The target is a bacterial ArsR family transcriptional regulator: METYQTAFAALGDPTRREIFTLLVARPRAVGEIAAELPVSRPAVSQHLKVLKEARLVRVEAEGTRRRYSVDHVGVAAMRDYLDDVWGQALANFAAVVEET

The starting design is an 86-residue minibinder: SSFLEKLFDEFLSFSSLSKDEKEIAKILFSGGVNGKNGEVKEILLKKFPYMSREEFIKLRGKLKIIFKEAFEYLLSVLIFDKPPNQ

Backbone model:
């Protein structure tokens, strides 16, 4: 599955969007995220796994703790895909104009 | 109805495009997202036989702007959970 497909699918869930928004503001550990949302720590960890697999978040060791932050690979893949979709749409529309 | 198509529909609801123009924009976007660009020309010509060449040319200019603005809207919602134009 392509990176952009996984990234868009991962952000289809409202809870994952809330988690992602917190990480856009600043890097956080699982416990910090769970403290700010009505979501259990195990559920936050499951959501972060999905976001990480989509290349939307990354994890770094900070001593004995894991700190999550935004990974721009997934964001760039989504941007590139949308640019292609709209470029193709405009090209298709130009073909319609030529036929009229 | 994909998540992207729902977000694009939401963006179009804030645009100044006419009802027909919005429907054309949705058909174009759906064709690209679903890999069905080959069907788009036939669909548009069948659904909008009353639109003149001049009307299509004017709409093409509007769509270039609209798609650029739609990108910013979708990116803002997806990344910041906030539309750029409140």
């Amino acid at each position: 599955m392509e990176t952009y497909q996984t990234a868009f699918a991962a952000l289809g869930d409202p809870t994952r969007r809330e988690i992602f928004t917190l990480l856009v503001a600043r890097p956080r550990a699982v416990g910090e995220i769970a403290a700010e949302l009505p979501v259990s720590r195990p559920a936050v960890s499951q959501h972060l796994k999905v976001l990480k697999e989509a290349r939307l978040v990354r994890v770094e060791a900070e001593g004995t703790r894991r700190r999550y932050s935004v990974d721009h690979v997934g964001v760039a893949a989504m941007r590139d895909y949308l640019d292609d979709v709209w470029g193709q749409a405009l090209a298709n529309f130009a073909a319609v104009v030529e036929e009229t | 109805s994909s998540f992207l198509e729902k977000l694009f529909d939401e963006f179009l609801s804030f645009s100044s495009l006419s009802k027909d123009e919005k429907e054309i924009a949705k058909i174009l976007f759906s064709g690209g997202v679903n890999g069905k660009n080959g069907e788009v020309k036939e669909i548009l010509l069948k659904k909008f036989p009353y639109m003149s060449r001049e009307e299509f040319i004017k709409l093409r200019g509007k769509l270039k702007i609209i798609f650029k603005e739609a990108f910013e809207y979708l990116l803002s919602v997806l990344i910041f959970d906030k539309p750029p134009n409140q």

The site is largely helical and hydrophobic. Target L82, V85, W86, A89, L90, F93 and V96 form a long strip that meets binder helices 2, 3 and 4, while target F8, L11, G12 and V24 meet helix 1 and the end of helix 4. All structures and binding effects here are model predictions, not experimental findings.

Is binding impaired by F8->L/V33->N?

Yes, predicted binding is impaired. Binder F8 in helix 1 only grazes target W86, and binder V33 in helix 2 grazes target Y81 and V85. The mutant cannot be placed reliably, so contacts offer no explanation and neither mutation can be singled out. The start remains the working design.

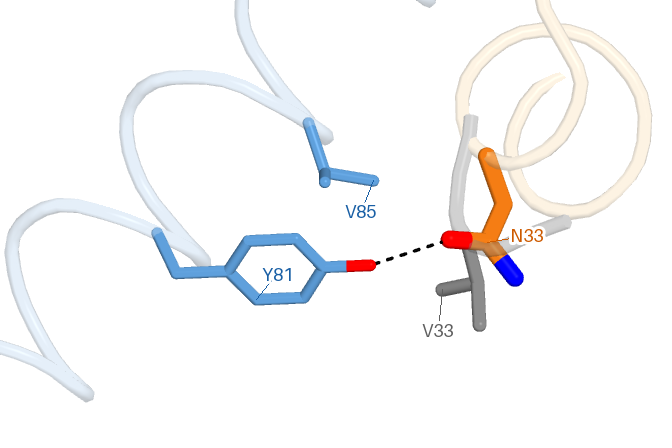
V33->N beside target Y81 and V85, with the old side chain gray, the new one orange and target residues blue. These views use one predicted model apiece and draw its polar contacts as dashes; some don't hold up in repeat predictions, and the text doesn't count them.

Is L4->M/F67->L a better binder, a worse binder or equivalent?

A predicted worse binder, and it is dropped. Binder L4 in helix 1 rests on target F8, and binder F67 in helix 4 covers target W86, A89 and L90. Leucine may cover that patch less well, but the mutations come together and the mutant's position is uncertain.

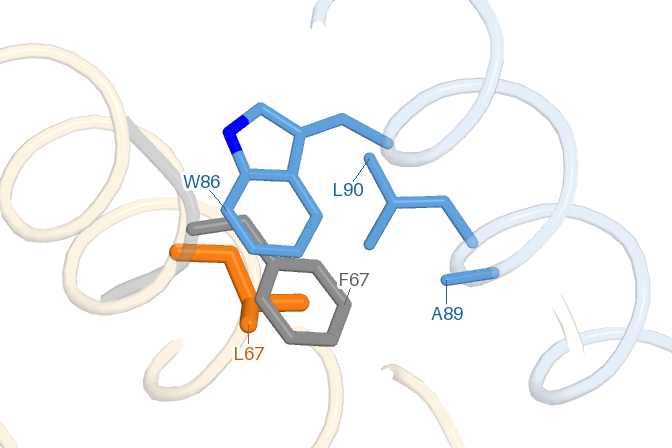
F67->L beside target W86, A89 and L90.

What is the net effect of F71->H?

A large gain in predicted binding, and this becomes the working design. In helix 4, phenylalanine lies against target R79 and L82. Histidine lies against R79 and W86 and hydrogen-bonds to the tryptophan, while binder L75 also reaches target R79. A compact polar ring probably suits this spot because it can both pack and form that bond.

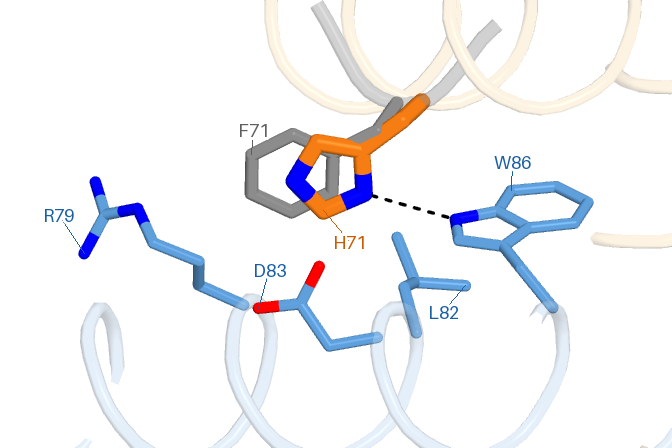
F71->H among target R79, L82, D83 and W86.

Does F3->I/D81->G count as a gain, a loss or neutral?

A predicted gain, and both mutations are kept. In helix 1, binder F3 touches target G12 and R17, whereas isoleucine keeps just G12. Binder loop residue D81 has a salt bridge to target R17 but sits near the negative E18; glycine merely brushes target T21. Binder L4 also gains target L82. Relief of charge repulsion may help, though neither mutation is tested alone.

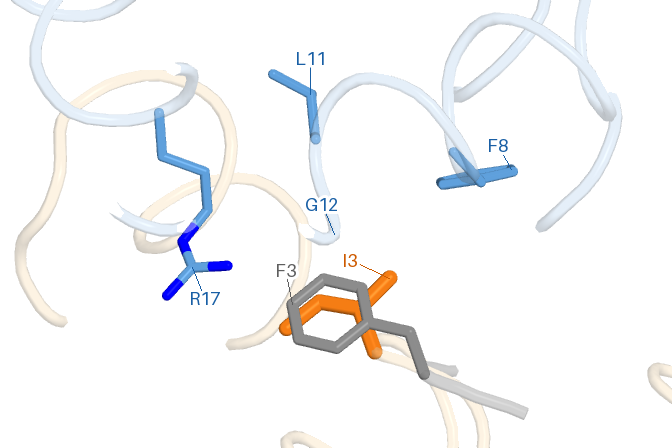
F3->I near target F8, L11, G12 and R17.

Does V33->I impair binding?

No, predicted binding is preserved. The longer side chain adds target Y81 to valine's contact with V85, but contacts elsewhere are both gained and lost. With no clear benefit, valine stays.

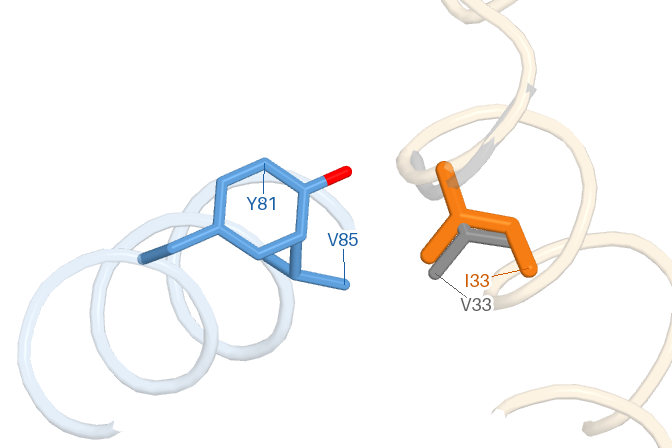
V33->I beside target Y81 and V85.

How does I57->M/H71->Y compare: better, worse or equivalent?

Far worse in the prediction, so neither is kept. Binder position 57 in helix 4 touches target V97 either way. Tyrosine sits against target L82, D83 and W86 but loses histidine's contact with R79 and its hydrogen bond to W86, making position 71 the likelier cause.

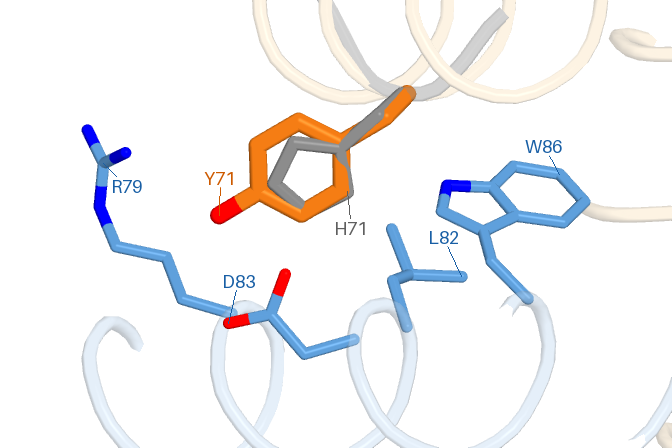
H71->Y among target R79, L82, D83 and W86.

What happens overall when the working design takes on R60->F/H71->V?

Predicted binding suffers a large net loss, and the mutant is dropped. In helix 4, binder F60 adds target L90 and A94 to arginine's contact with F93. Valine still touches target L82 and W86, but its side chain cannot hydrogen-bond. The added packing apparently fails to compensate.

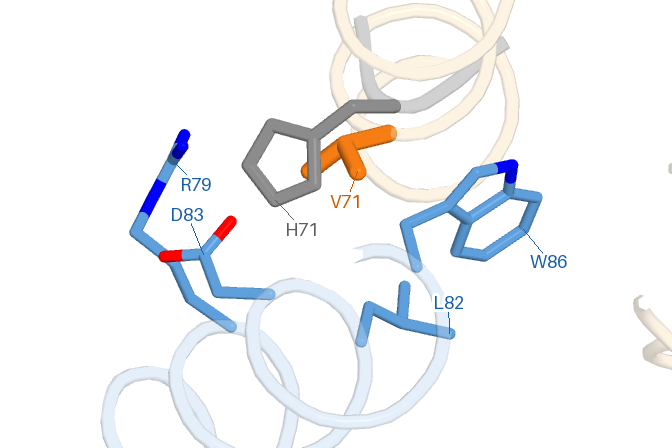
H71->V among target R79, L82, D83 and W86.

Is G32->V/L74->I a gain, a loss or neutral?

A computed gain, and both join the working design. Binder G32 in helix 2 scarcely reaches target Y81, whereas valine settles onto target V85, Q88 and A89. Binder position 74 in helix 4 contacts target L82 and W86 before and after. Filling the space beside glycine is a plausible reason, although it is not isolated and nearby contacts shift too.

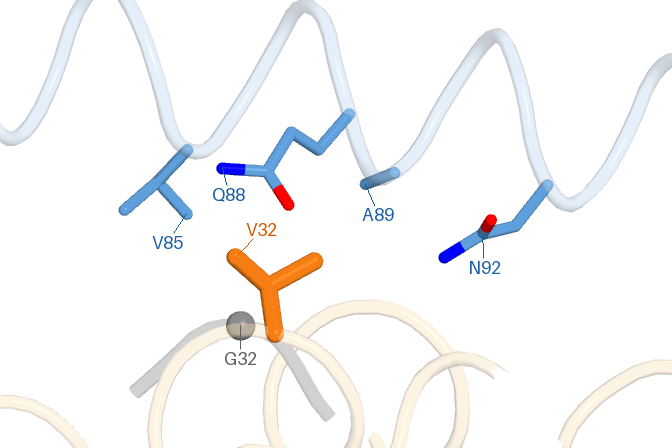
G32->V facing target V85, Q88, A89 and N92.

Is binding weakened by F29->Y?

Yes, it is predicted to weaken, so phenylalanine stays. Binder F29 in helix 2 contacts target V85 and W86, while tyrosine keeps only V85. Binder H71 also loses its hydrogen bond to target W86, suggesting that the added hydroxyl disturbs the fit around the tryptophan.

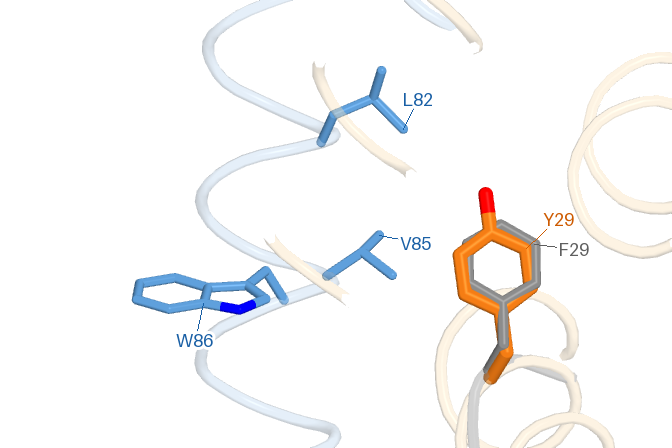
F29->Y beside target L82, V85 and W86.

Does I3->R/H71->R give a better, worse or equivalent binder?

A far worse one, as modelled, and it is set aside. Binder R3 gives up isoleucine's packing on target F8 and G12 and lies near target R17. Binder R71 makes a salt bridge to target D83, but approaches target R79 and lacks histidine's bond to W86. Repulsion between positive charges probably contributes at both positions.

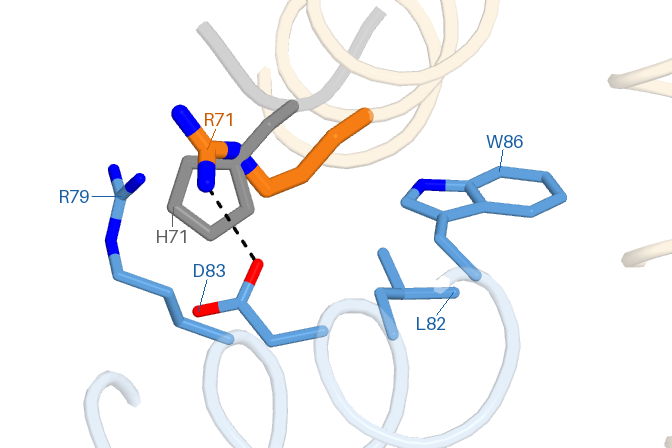
H71->R among target R79, L82, D83 and W86.

What is the net result of L75->V?

A net loss in predicted binding, so leucine stays. From helix 4, leucine presses against target R79 and L82, which valine hardly reaches. The shorter side chain seems unable to span the gap.

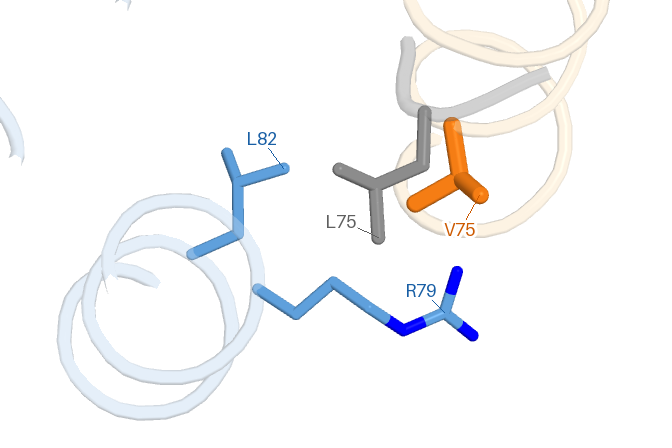
L75->V beside target R79 and L82.

Which label fits L45->I: gain, loss or neutral?

Neutral, by prediction, and the working design is unchanged. Leucine in helix 3 touches target V96 and E99, while isoleucine keeps only E99. Other binder residues also cover target V96, which may explain the tolerance.

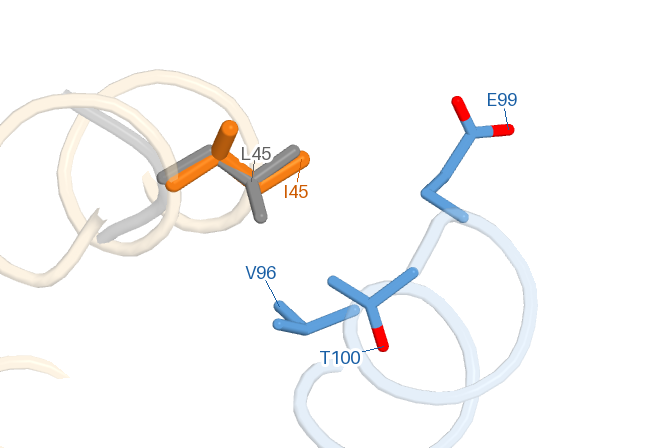
L45->I near target V96, E99 and T100.

Does binding suffer with R53->S/F56->W?

No, it is expected to hold about level, and neither helix 4 mutation is adopted. Serine replaces arginine's hydrogen bond to the target V97 backbone with one to target T100. Tryptophan keeps phenylalanine's contacts with target F93 and V96 but loses T100. This end of the interface appears to accept alternatives.

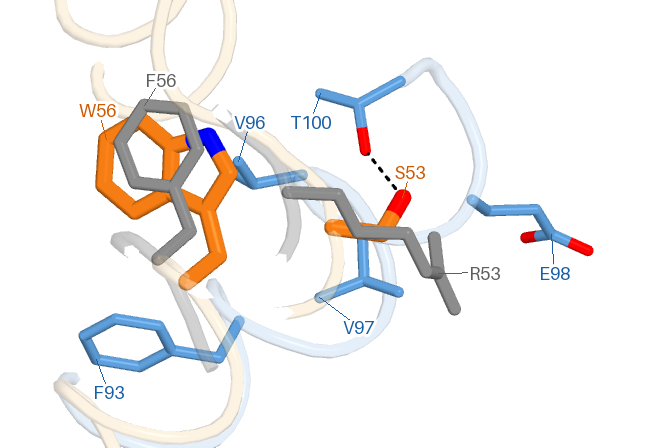
R53->S/F56->W near target F93, V96, V97 and T100.

Is R53->S/F67->D better, worse or equivalent?

Far worse in predicted binding, and it is discarded. Serine again trades the target V97 backbone for T100. Aspartate retains target W86 but loses the ring's contacts with A89 and L90. Since serine is tolerated in the previous mutant, placing a charge on this hydrophobic patch is the probable cause.

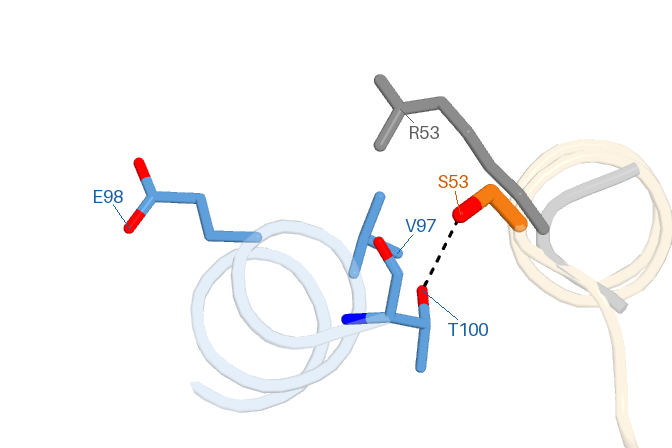
R53->S near target V97, E98 and T100.

What does V32->G/H71->F do to binding on balance?

It brings a large predicted loss, so valine and histidine remain. Glycine surrenders the packing on target V85, Q88 and A89. Phenylalanine touches target L82, D83 and W86 without histidine's hydrogen bond. Both restore starting residues, and the result agrees with the earlier gains without separating their shares.

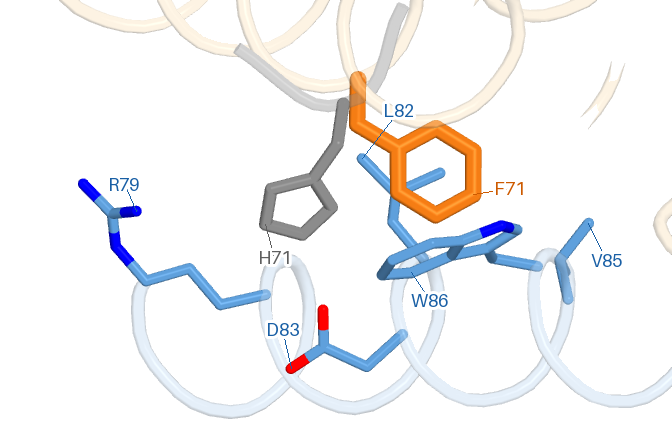
H71->F among target R79, L82, D83, V85 and W86.

Should N37->S/F80->L be called a gain, a loss or neutral?

Neutral in the model, and it is not carried forward. Binder N37 in helix 3 hydrogen-bonds to target Q88 and N92, and serine keeps the N92 bond. At the end of helix 4, binder F80 rests on target V24, while leucine only skims T21 and V24. The lost contacts seem to matter little.

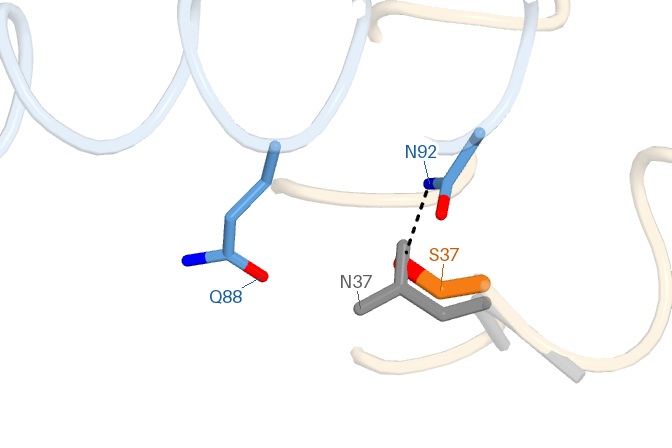
N37->S beside target Q88 and N92.

Is binding impaired by I3->F/I79->G?

Yes, predicted binding is severely impaired, and the mutant is dropped. Binder position 3 shifts from target F8 and G12 to G12 and R17. In helix 4, glycine removes isoleucine's packing on target V24, and binder I74 loses target L82. Glycine may also loosen the helix, though either mutation could contribute.

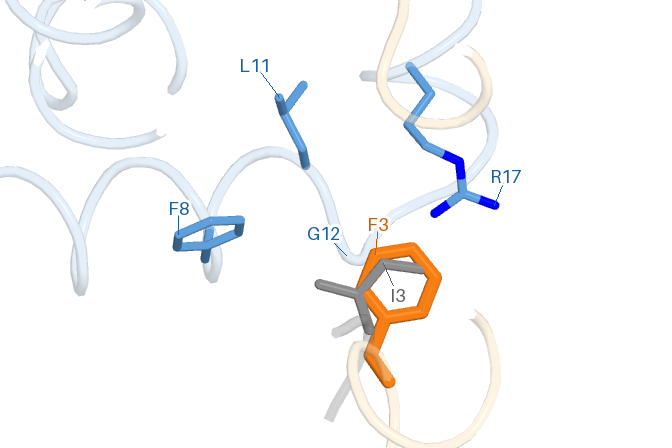
I3->F near target F8, L11, G12 and R17.

The best design overall carries F3->I/G32->V/F71->H/L74->I/D81->G and is predicted to bind far better than the start, with a confidently modelled interface: SSILEKLFDEFLSFSSLSKDEKEIAKILFSGVVNGKNGEVKEILLKKFPYMSREEFIKLRGKLKIIFKEAHEYILSVLIFGKPPNQ

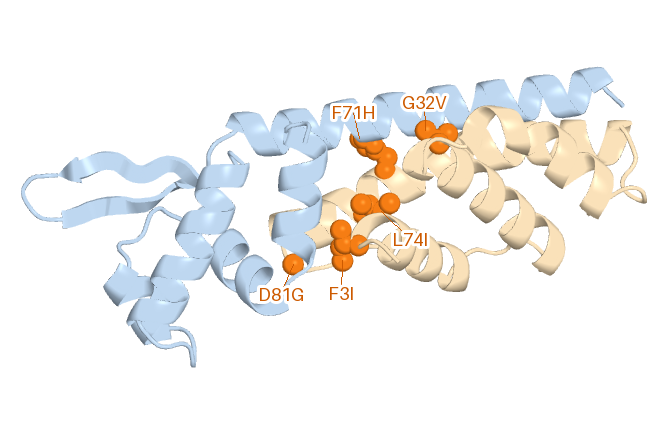
The final complex, with the target pale blue, the binder pale orange and side chains that differ from the start as orange spheres.

What does this target want from a binder?

The predictions favor close hydrophobic packing around a well-placed hydrogen bond, from binder H71 to target W86. Nearby, they favor phenylalanine at binder positions 29 and 67 and leucine's reach at 75. Binder V32 with I74, and I3 with G81, are supported as pairs. Binder L78 and I79 cover target F8, L11 and V24, while binder L28, L44 and F56 gather around target F93. Binder positions 33, 37, 45, 53, 56 and 80 allow some variation.

The predictions argue against replacing binder H71, adding a hydroxyl at 29, shortening 75 or 79, putting charge on the hydrophobic strip, or setting arginine beside target R17 or R79.